Q: The target is the Cys-tRNA(Pro)/Cys-tRNA(Cys) deacylase from Coriobacteriales, or possibly one domain of it: MAKKDKVQKTNAMRELDRAGISYEARELEGEEDISRGLGVRMAHEAGEDPDSAFKTLVCVAPSGNHVVCCIPVAQEVDLKKAAAAAGEKSLTLFPWRELEGLTGYVRGGCSPIGMKRQLPTLIDERAQLFERISVSGGRRGLSLMVEPDALLDFLGASYADITRV

The starting design is a 65-residue minibinder: MNRELKEQQIKAVIRFRAIPLQTGGNRRRMDAAAEMARRQGYAEIADRAQRATTEQELEDLLRSL

Computed backbone of the complex, before any changes:
Amino acid sequence: MAKKDKVQKTNAMRELDRAGISYEARELEGEEDISRGLGVRMAHEAGEDPDSAFKTLVCVAPSGNHVVCCIPVAQEVDLKKAAAAAGEKSLTLFPWRELEGLTGYVRGGCSPIGMKRQLPTLIDERAQLFERISVSGGRRGLSLMVEPDALLDFLGASYADITRV
Amino acid sequence: MNRELKEQQIKAVIRFRAIPLQTGGNRRRMDAAAEMARRQGYAEIADRAQRATTEQELEDLLRSL
């Protein structure tokens, strides 16, 4: 039995490790034990809440500036609110076909962590409703569960209301 | 009727109140969730959730939603 690395680390994971930020890596087929008490179950269910799964979208302004938006996967970005929060006149979604060149990540594996260069980042304020949120780990099928304030501080990001109602 | 948004925010207050993390982190999340609920017109319910001292109070409040 090999004792060596079973999980190939992505750049996102390596950056969190280097910063000493705790995370839990999860792949698509994990299971959870839910037999514990009410307080533990509610905290555990918040970690499994579909609204605590966040997707990463890249936007671009007419200025050429890019803005990264992390929002719940079931929501859509409100480009007007995101532009205001970022100090831009307007935003449009960055073309997915060009995403890898900008970020180093493919569609479906775009993490806000470990992009080829640091981009201004907004995290939807709903992240604060959860003890941990998930973001892409930098490849398809890989998620990282992280404490949202720790992620915010690491990225130099801001919380903002950036989703459509 | 937007019950889902109300329940989400109040449930978050209840989650952070029910965990015996009397640390700054979970208190801050409870406070943030309560502030979001207040902005949506649920100030009295948010205040009651923040003041609750037992799990039964929190469950009763959740049931009243």

Which part of the target is the site?

A: It comprises Asp51, Glu125, Arg126, Gln128, Leu129, Pro148 and Asp149 in helices, and Gln75, Phe130, Glu131, Glu147 and Val165 in loops. All structures and effects on binding here are computed, not measured. Each variant is made from, and compared with, the best design so far, called the parent.

Q: What happens with Phe16Leu in the binder's helix 1 and Arg28Phe in helix 2?

A: The starting design cannot be placed reliably on the target, so neither original residue has assignable contacts. The pair is disfavored by the calculation. The variant's placement is also uncertain, leaving no structural explanation.

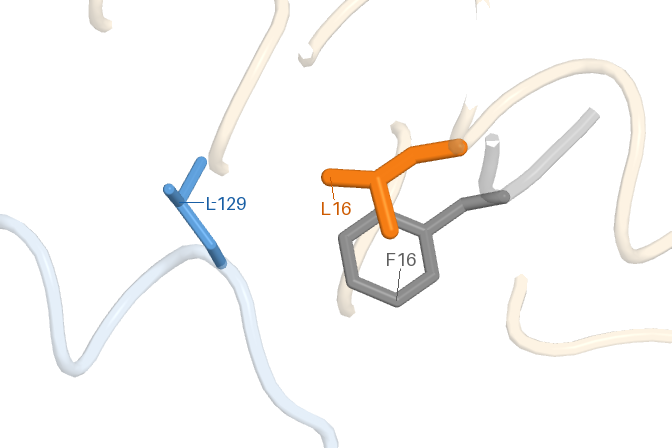
Phe16Leu near target Leu129, with the old binder laid onto the new pose; close-ups show old side chains in gray, new ones in orange and target residues in blue. Only one of the repeated predictions is pictured each time, with dashes for its possible hydrogen bonds; the text follows the consensus of the predictions, so the two can differ.

Q: And Asn26Ser with Arg29Asn, both in helix 2?

A: Again there are no dependable contacts to start from. Predicted affinity decreases. No clear binding mode emerges to say why, and the starting design remains the parent.

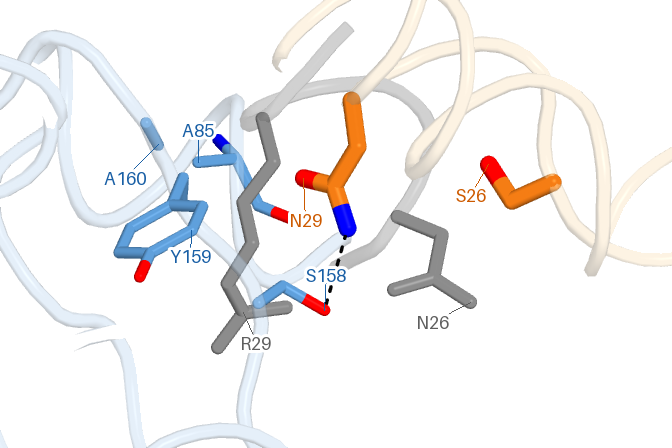
Asn26Ser and Arg29Asn with target Ala85, Ser158, Tyr159 and Ala160, the old binder laid onto the new pose.

Q: What about Gln9Pro in helix 1?

A: Gln9 likewise has no defined partner. This replacement is strongly favored by the calculation, and the variant becomes the parent. The binder now has a credible position, with Pro9 against target Leu129. Proline usually disturbs helices, but here its compact, rigid ring may set a local shape that fits the exposed leucine.

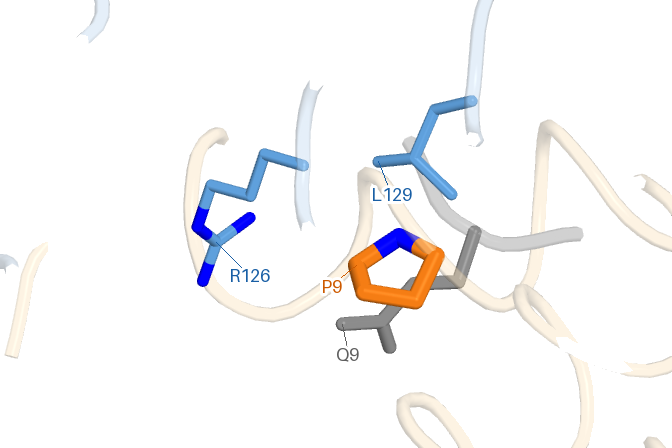
Gln9Pro with target Arg126 and Leu129.

Q: How does Arg15Met with Arg29Ala fare?

A: In the parent, Arg15 in helix 1 hydrogen-bonds to the backbone of target Leu129. Arg29 lies against target Gln128 and Glu131 and forms a salt bridge with Glu147. Predicted affinity decreases. Met15 only grazes target Leu129 and Glu131, and Ala29 hardly reaches Gln128. Binder Arg28 gains contact with target Asp149, while binder Leu5 loses its packing against target Arg126. Neither new side chain can donate a hydrogen bond or pair with an acid, so either could be responsible.

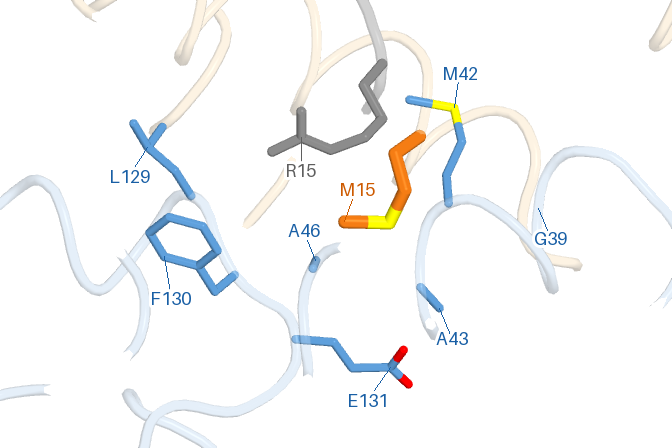
Arg15Met with target residues including Leu129, Phe130 and Glu131.

Q: What does Ala12Leu with Arg29His do?

A: Ala12, in helix 1, rests on target Leu129, and Arg29 pairs with target Glu147. The calculation strongly disfavors the variant, which no longer docks reliably. Leucine may crowd a close fit, and histidine, being shorter and mostly uncharged, is probably a poor substitute for arginine.

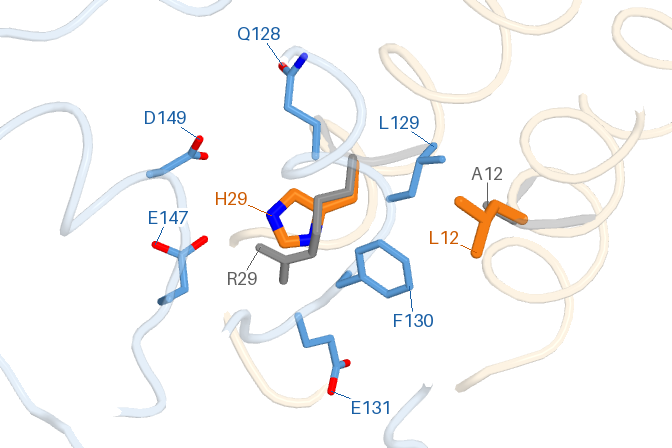
Ala12Leu and Arg29His, laid onto the parent's pose, with target residues including Leu129, Glu131 and Glu147.

Q: And Arg27Gln alone?

A: Arg27, in helix 2, has no lasting contact with the target. Predicted affinity is essentially unchanged, and the parent stays. Gln27 finds no partner either, suggesting that a positive charge matters little here.

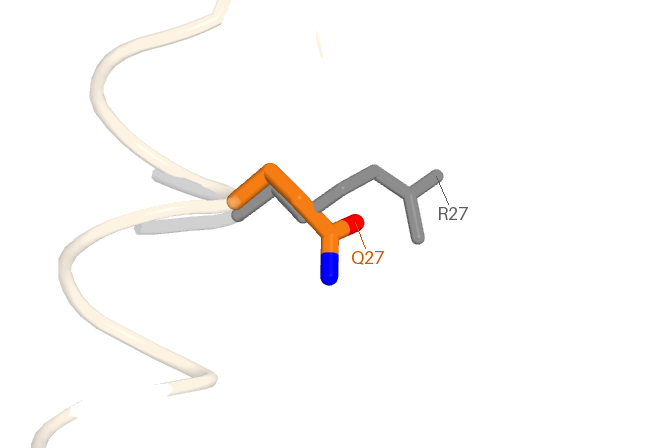
Arg27Gln, with no target residue close enough to draw.

Q: What about Ala32Leu and Arg39Asn, farther along helix 2?

A: Ala32 sits against target Gln128, and Arg39 forms a salt bridge with target Glu125. Predicted affinity decreases sharply. Leu32 merely brushes that glutamine, and Asn39 has no stable partner. Helix 1 changes too: binder Asn2, Leu5 and Lys6 meet target Val165, the Leu5 backbone and Gln8 lose their hydrogen bonds to target Arg126, and Gln8 leaves target Leu129. The binder seems to shift, whether from added bulk, the missing salt bridge or both.

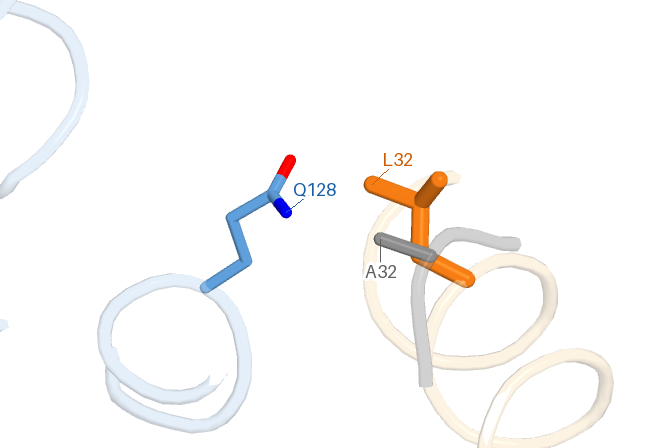
Ala32Leu with target Gln128.

Q: What happens with Pro9Leu?

A: Pro9 lies against target Leu129. The replacement is strongly disfavored by the calculation. Leu9 still touches the same residue, but the backbone of binder Leu5 loses its hydrogen bond to target Arg126. Nonpolar contact alone therefore seems insufficient, and proline probably helps position the neighboring backbone.

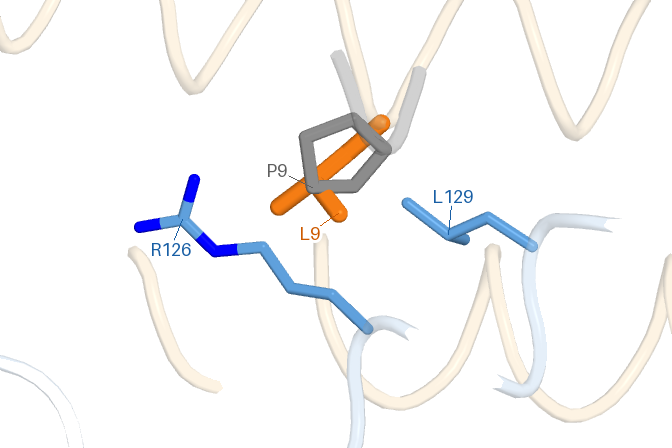
Pro9Leu with target Arg126 and Leu129.

Q: How about Ile19Lys, in the loop after helix 1, with Leu62Phe in helix 4?

A: Ile19 just skims target Glu131, and Leu62 makes no persistent target contact. Predicted affinity increases, so both replacements are carried forward. Lys19 forms a salt bridge with target Glu131, while Phe62 stays out of the interface and binder Leu5 loses packing against target Arg126. The new charge pair is a plausible reason, although this variant does not separate the two replacements.

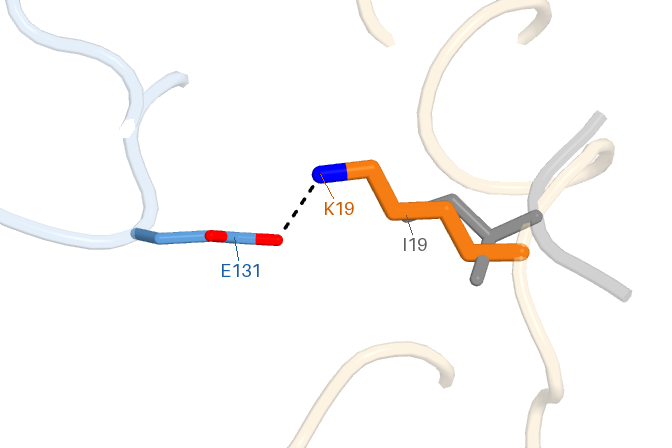
Ile19Lys with target Glu131.

Q: And Gly24Pro in helix 2 with Ile45Leu in helix 3?

A: Neither original residue consistently touches the target. The calculation favors the pair, and this variant becomes the parent. The new residues also lack steady target contacts, but binder Asn26 now nestles against target Glu131 and hydrogen-bonds to it. The effect is presumably indirect: proline may stiffen the beginning of helix 2, or leucine may adjust the packing between helices.

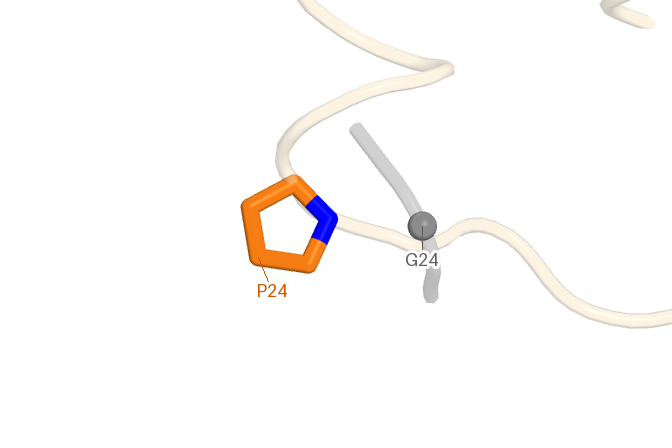
Gly24Pro, with the old binder laid onto the new pose and no target residue close enough to draw.

Q: What does Met36Val do?

A: Met36, in helix 2, lies across target Glu125 and Leu129. There is a large decrease in predicted affinity. Val36 keeps the glutamate contact but misses the leucine. Binder Gln8 also stops packing against target Asp51, and binder Asn26 parts from target Glu131. Valine is probably too short, and its branching near the backbone suits a helix less well.

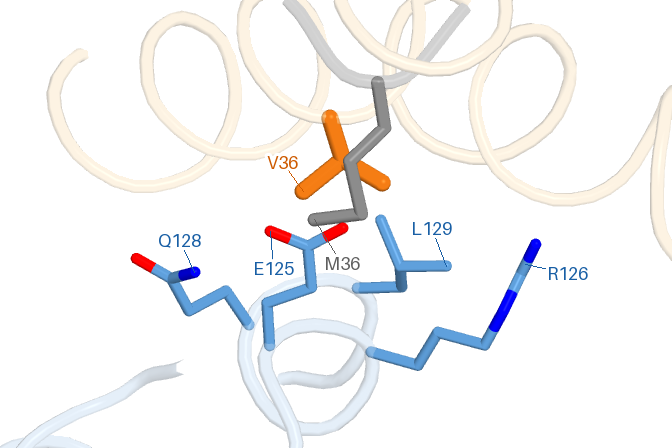
Met36Val with target Glu125, Arg126, Gln128 and Leu129.

Q: What about Met36Phe together with Lys19Ile?

A: Met36 has those same partners, and Lys19 both packs and pairs with target Glu131. The variant is disfavored by the calculation. Phe36 touches target Glu125, Arg126 and Leu129, but Ile19 scarcely meets Glu131, and binder Asn26 loses its hold there too. The lost polar interactions may outweigh any gain from the ring, or the ring itself may fit less well.

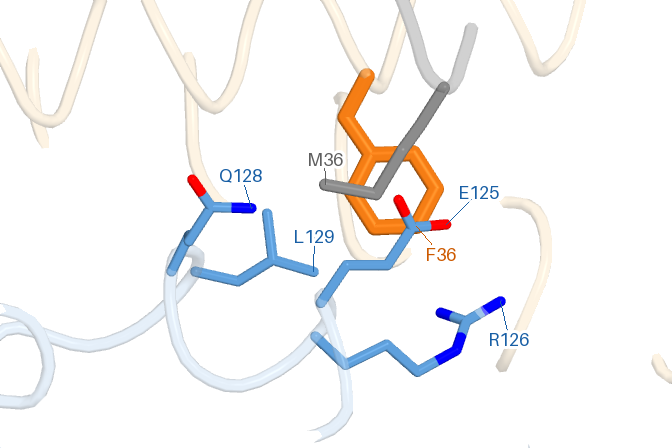
Met36Phe with target Glu125, Arg126, Gln128 and Leu129.

Q: And Met36Phe with Gln8Arg?

A: Gln8, in helix 1, hydrogen-bonds to target Asp51 and Arg126 and, like Met36, touches target Leu129. Predicted affinity decreases greatly, and the variant has no trustworthy placement. Arginine could pair with the aspartate, but it cannot accept hydrogen bonds as glutamine does and may repel target Arg126. Phe36 allows docking in the previous variant, which casts suspicion on Arg8 without isolating it.

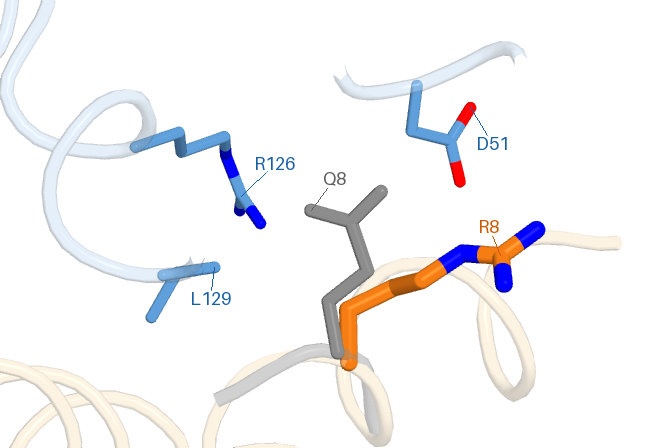
Gln8Arg, laid onto the parent's pose, with target Asp51, Arg126 and Leu129.

Q: How does Ala12Ile with Arg29Asn fare?

A: Ala12 touches target Leu129. In this parent, Arg29 hydrogen-bonds to the backbone of target Phe130, lies along Glu131 and keeps its salt bridge with Glu147. The calculation heavily disfavors the combination, and the binding mode becomes uncertain. As with the earlier pair at these positions, crowding at 12 and lost reach and charge at 29 could both contribute.

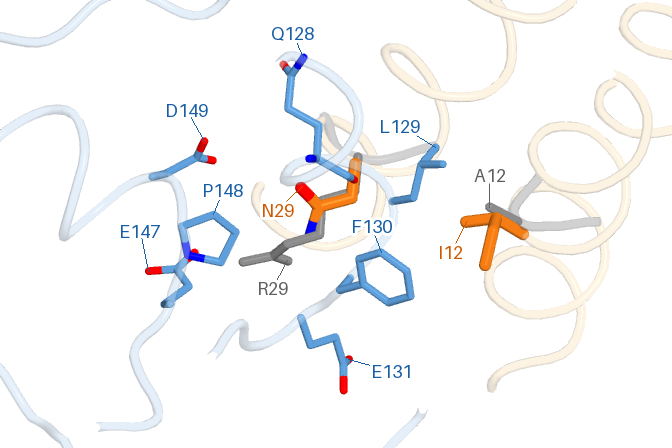
Ala12Ile and Arg29Asn, laid onto the parent's pose, with target residues including Leu129, Phe130, Glu131 and Glu147.

Q: What happens when Pro9Leu and Lys19Ile are combined?

A: Pro9 meets target Leu129, and Lys19 pairs with target Glu131. Predicted affinity decreases steeply. Leu9 retains the leucine contact, while Ile19 only grazes target Gly39 and Glu131. Binder Phe16 gains contact with that glutamate, but binder Met1 leaves target Val165, and Leu5 loses both target Gln75 and its backbone hydrogen bond to Arg126. That bond also disappears with Pro9Leu alone, supporting the idea that proline positions the start of the chain.

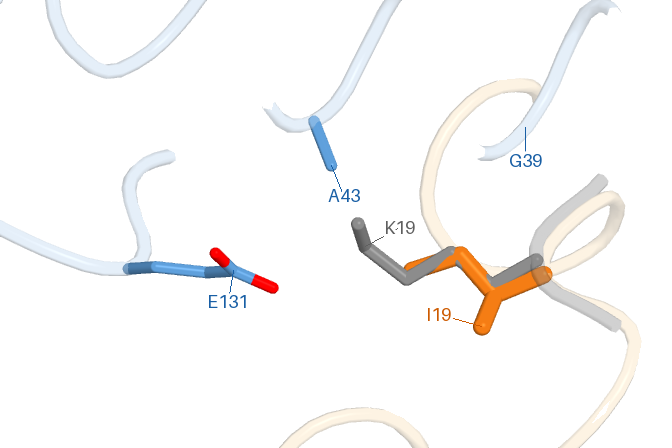
Lys19Ile with target Gly39, Ala43 and Glu131, the old binder laid onto the new pose.

Q: And Arg29Thr?

A: Arg29 engages target Phe130, Glu131 and Glu147. This replacement is strongly disfavored by the calculation, and by itself leaves the binder without a reliable position. Threonine presumably lacks the length and charge to link the target's backbone with Glu147, as do the alanine, histidine and asparagine tried here.

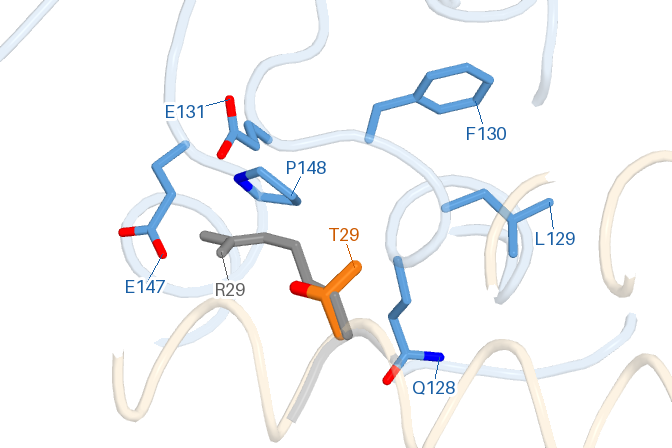
Arg29Thr, laid onto the parent's pose, with target residues including Phe130, Glu131 and Glu147.

Q: Which design comes out best overall?

A: The one carrying Gln9Pro, Ile19Lys, Gly24Pro, Ile45Leu and Leu62Phe: MNRELKEQPIKAVIRFRAKPLQTPGNRRRMDAAAEMARRQGYAELADRAQRATTEQELEDLFRSL

Its predicted affinity is far higher than the starting design's, and its interface is modelled with confidence.

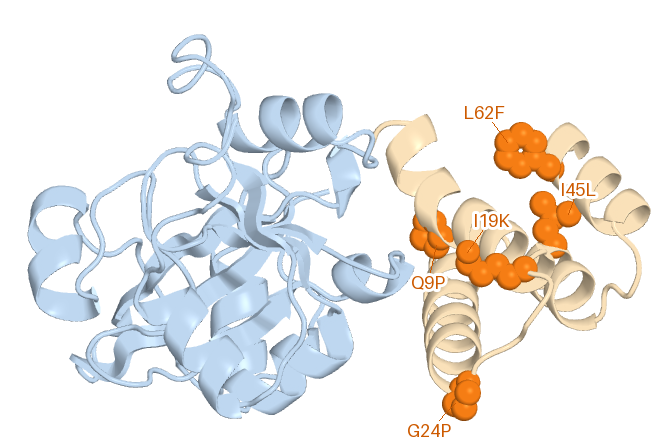
The final complex, with the target pale blue, the binder pale orange and side chains that differ from the start as orange spheres.

Q: So what does this target want from a binder?

A: The predictions favor a snug nonpolar cluster around target Leu129, formed by binder Pro9, Ala12, Phe16 and Met36. Proline is preferred to glutamine or leucine at 9, and the long, flexible methionine to valine at 36. A small residue seems best at 12, though that evidence comes only from paired replacements. Alongside, the neutral amide of binder Gln8 links target Asp51 and Arg126, and the Leu5 backbone also bonds to that arginine.

Around this cluster, the predictions favor long, positive side chains facing the target's acids. Binder Arg29 with target Glu147 has the clearest support, while binder Lys19, Arg28 and Arg39 pair with target Glu131, Asp149 and Glu125, respectively. Binder Arg15 and Asn26 add hydrogen bonds. Charge without a partner, as at 27, appears dispensable. The calculations argue against shortening 29 or 36 or giving up Pro9, and more tentatively against bulk at 12 or 32, arginine at 8, and removing the charges at 15, 19 or 39.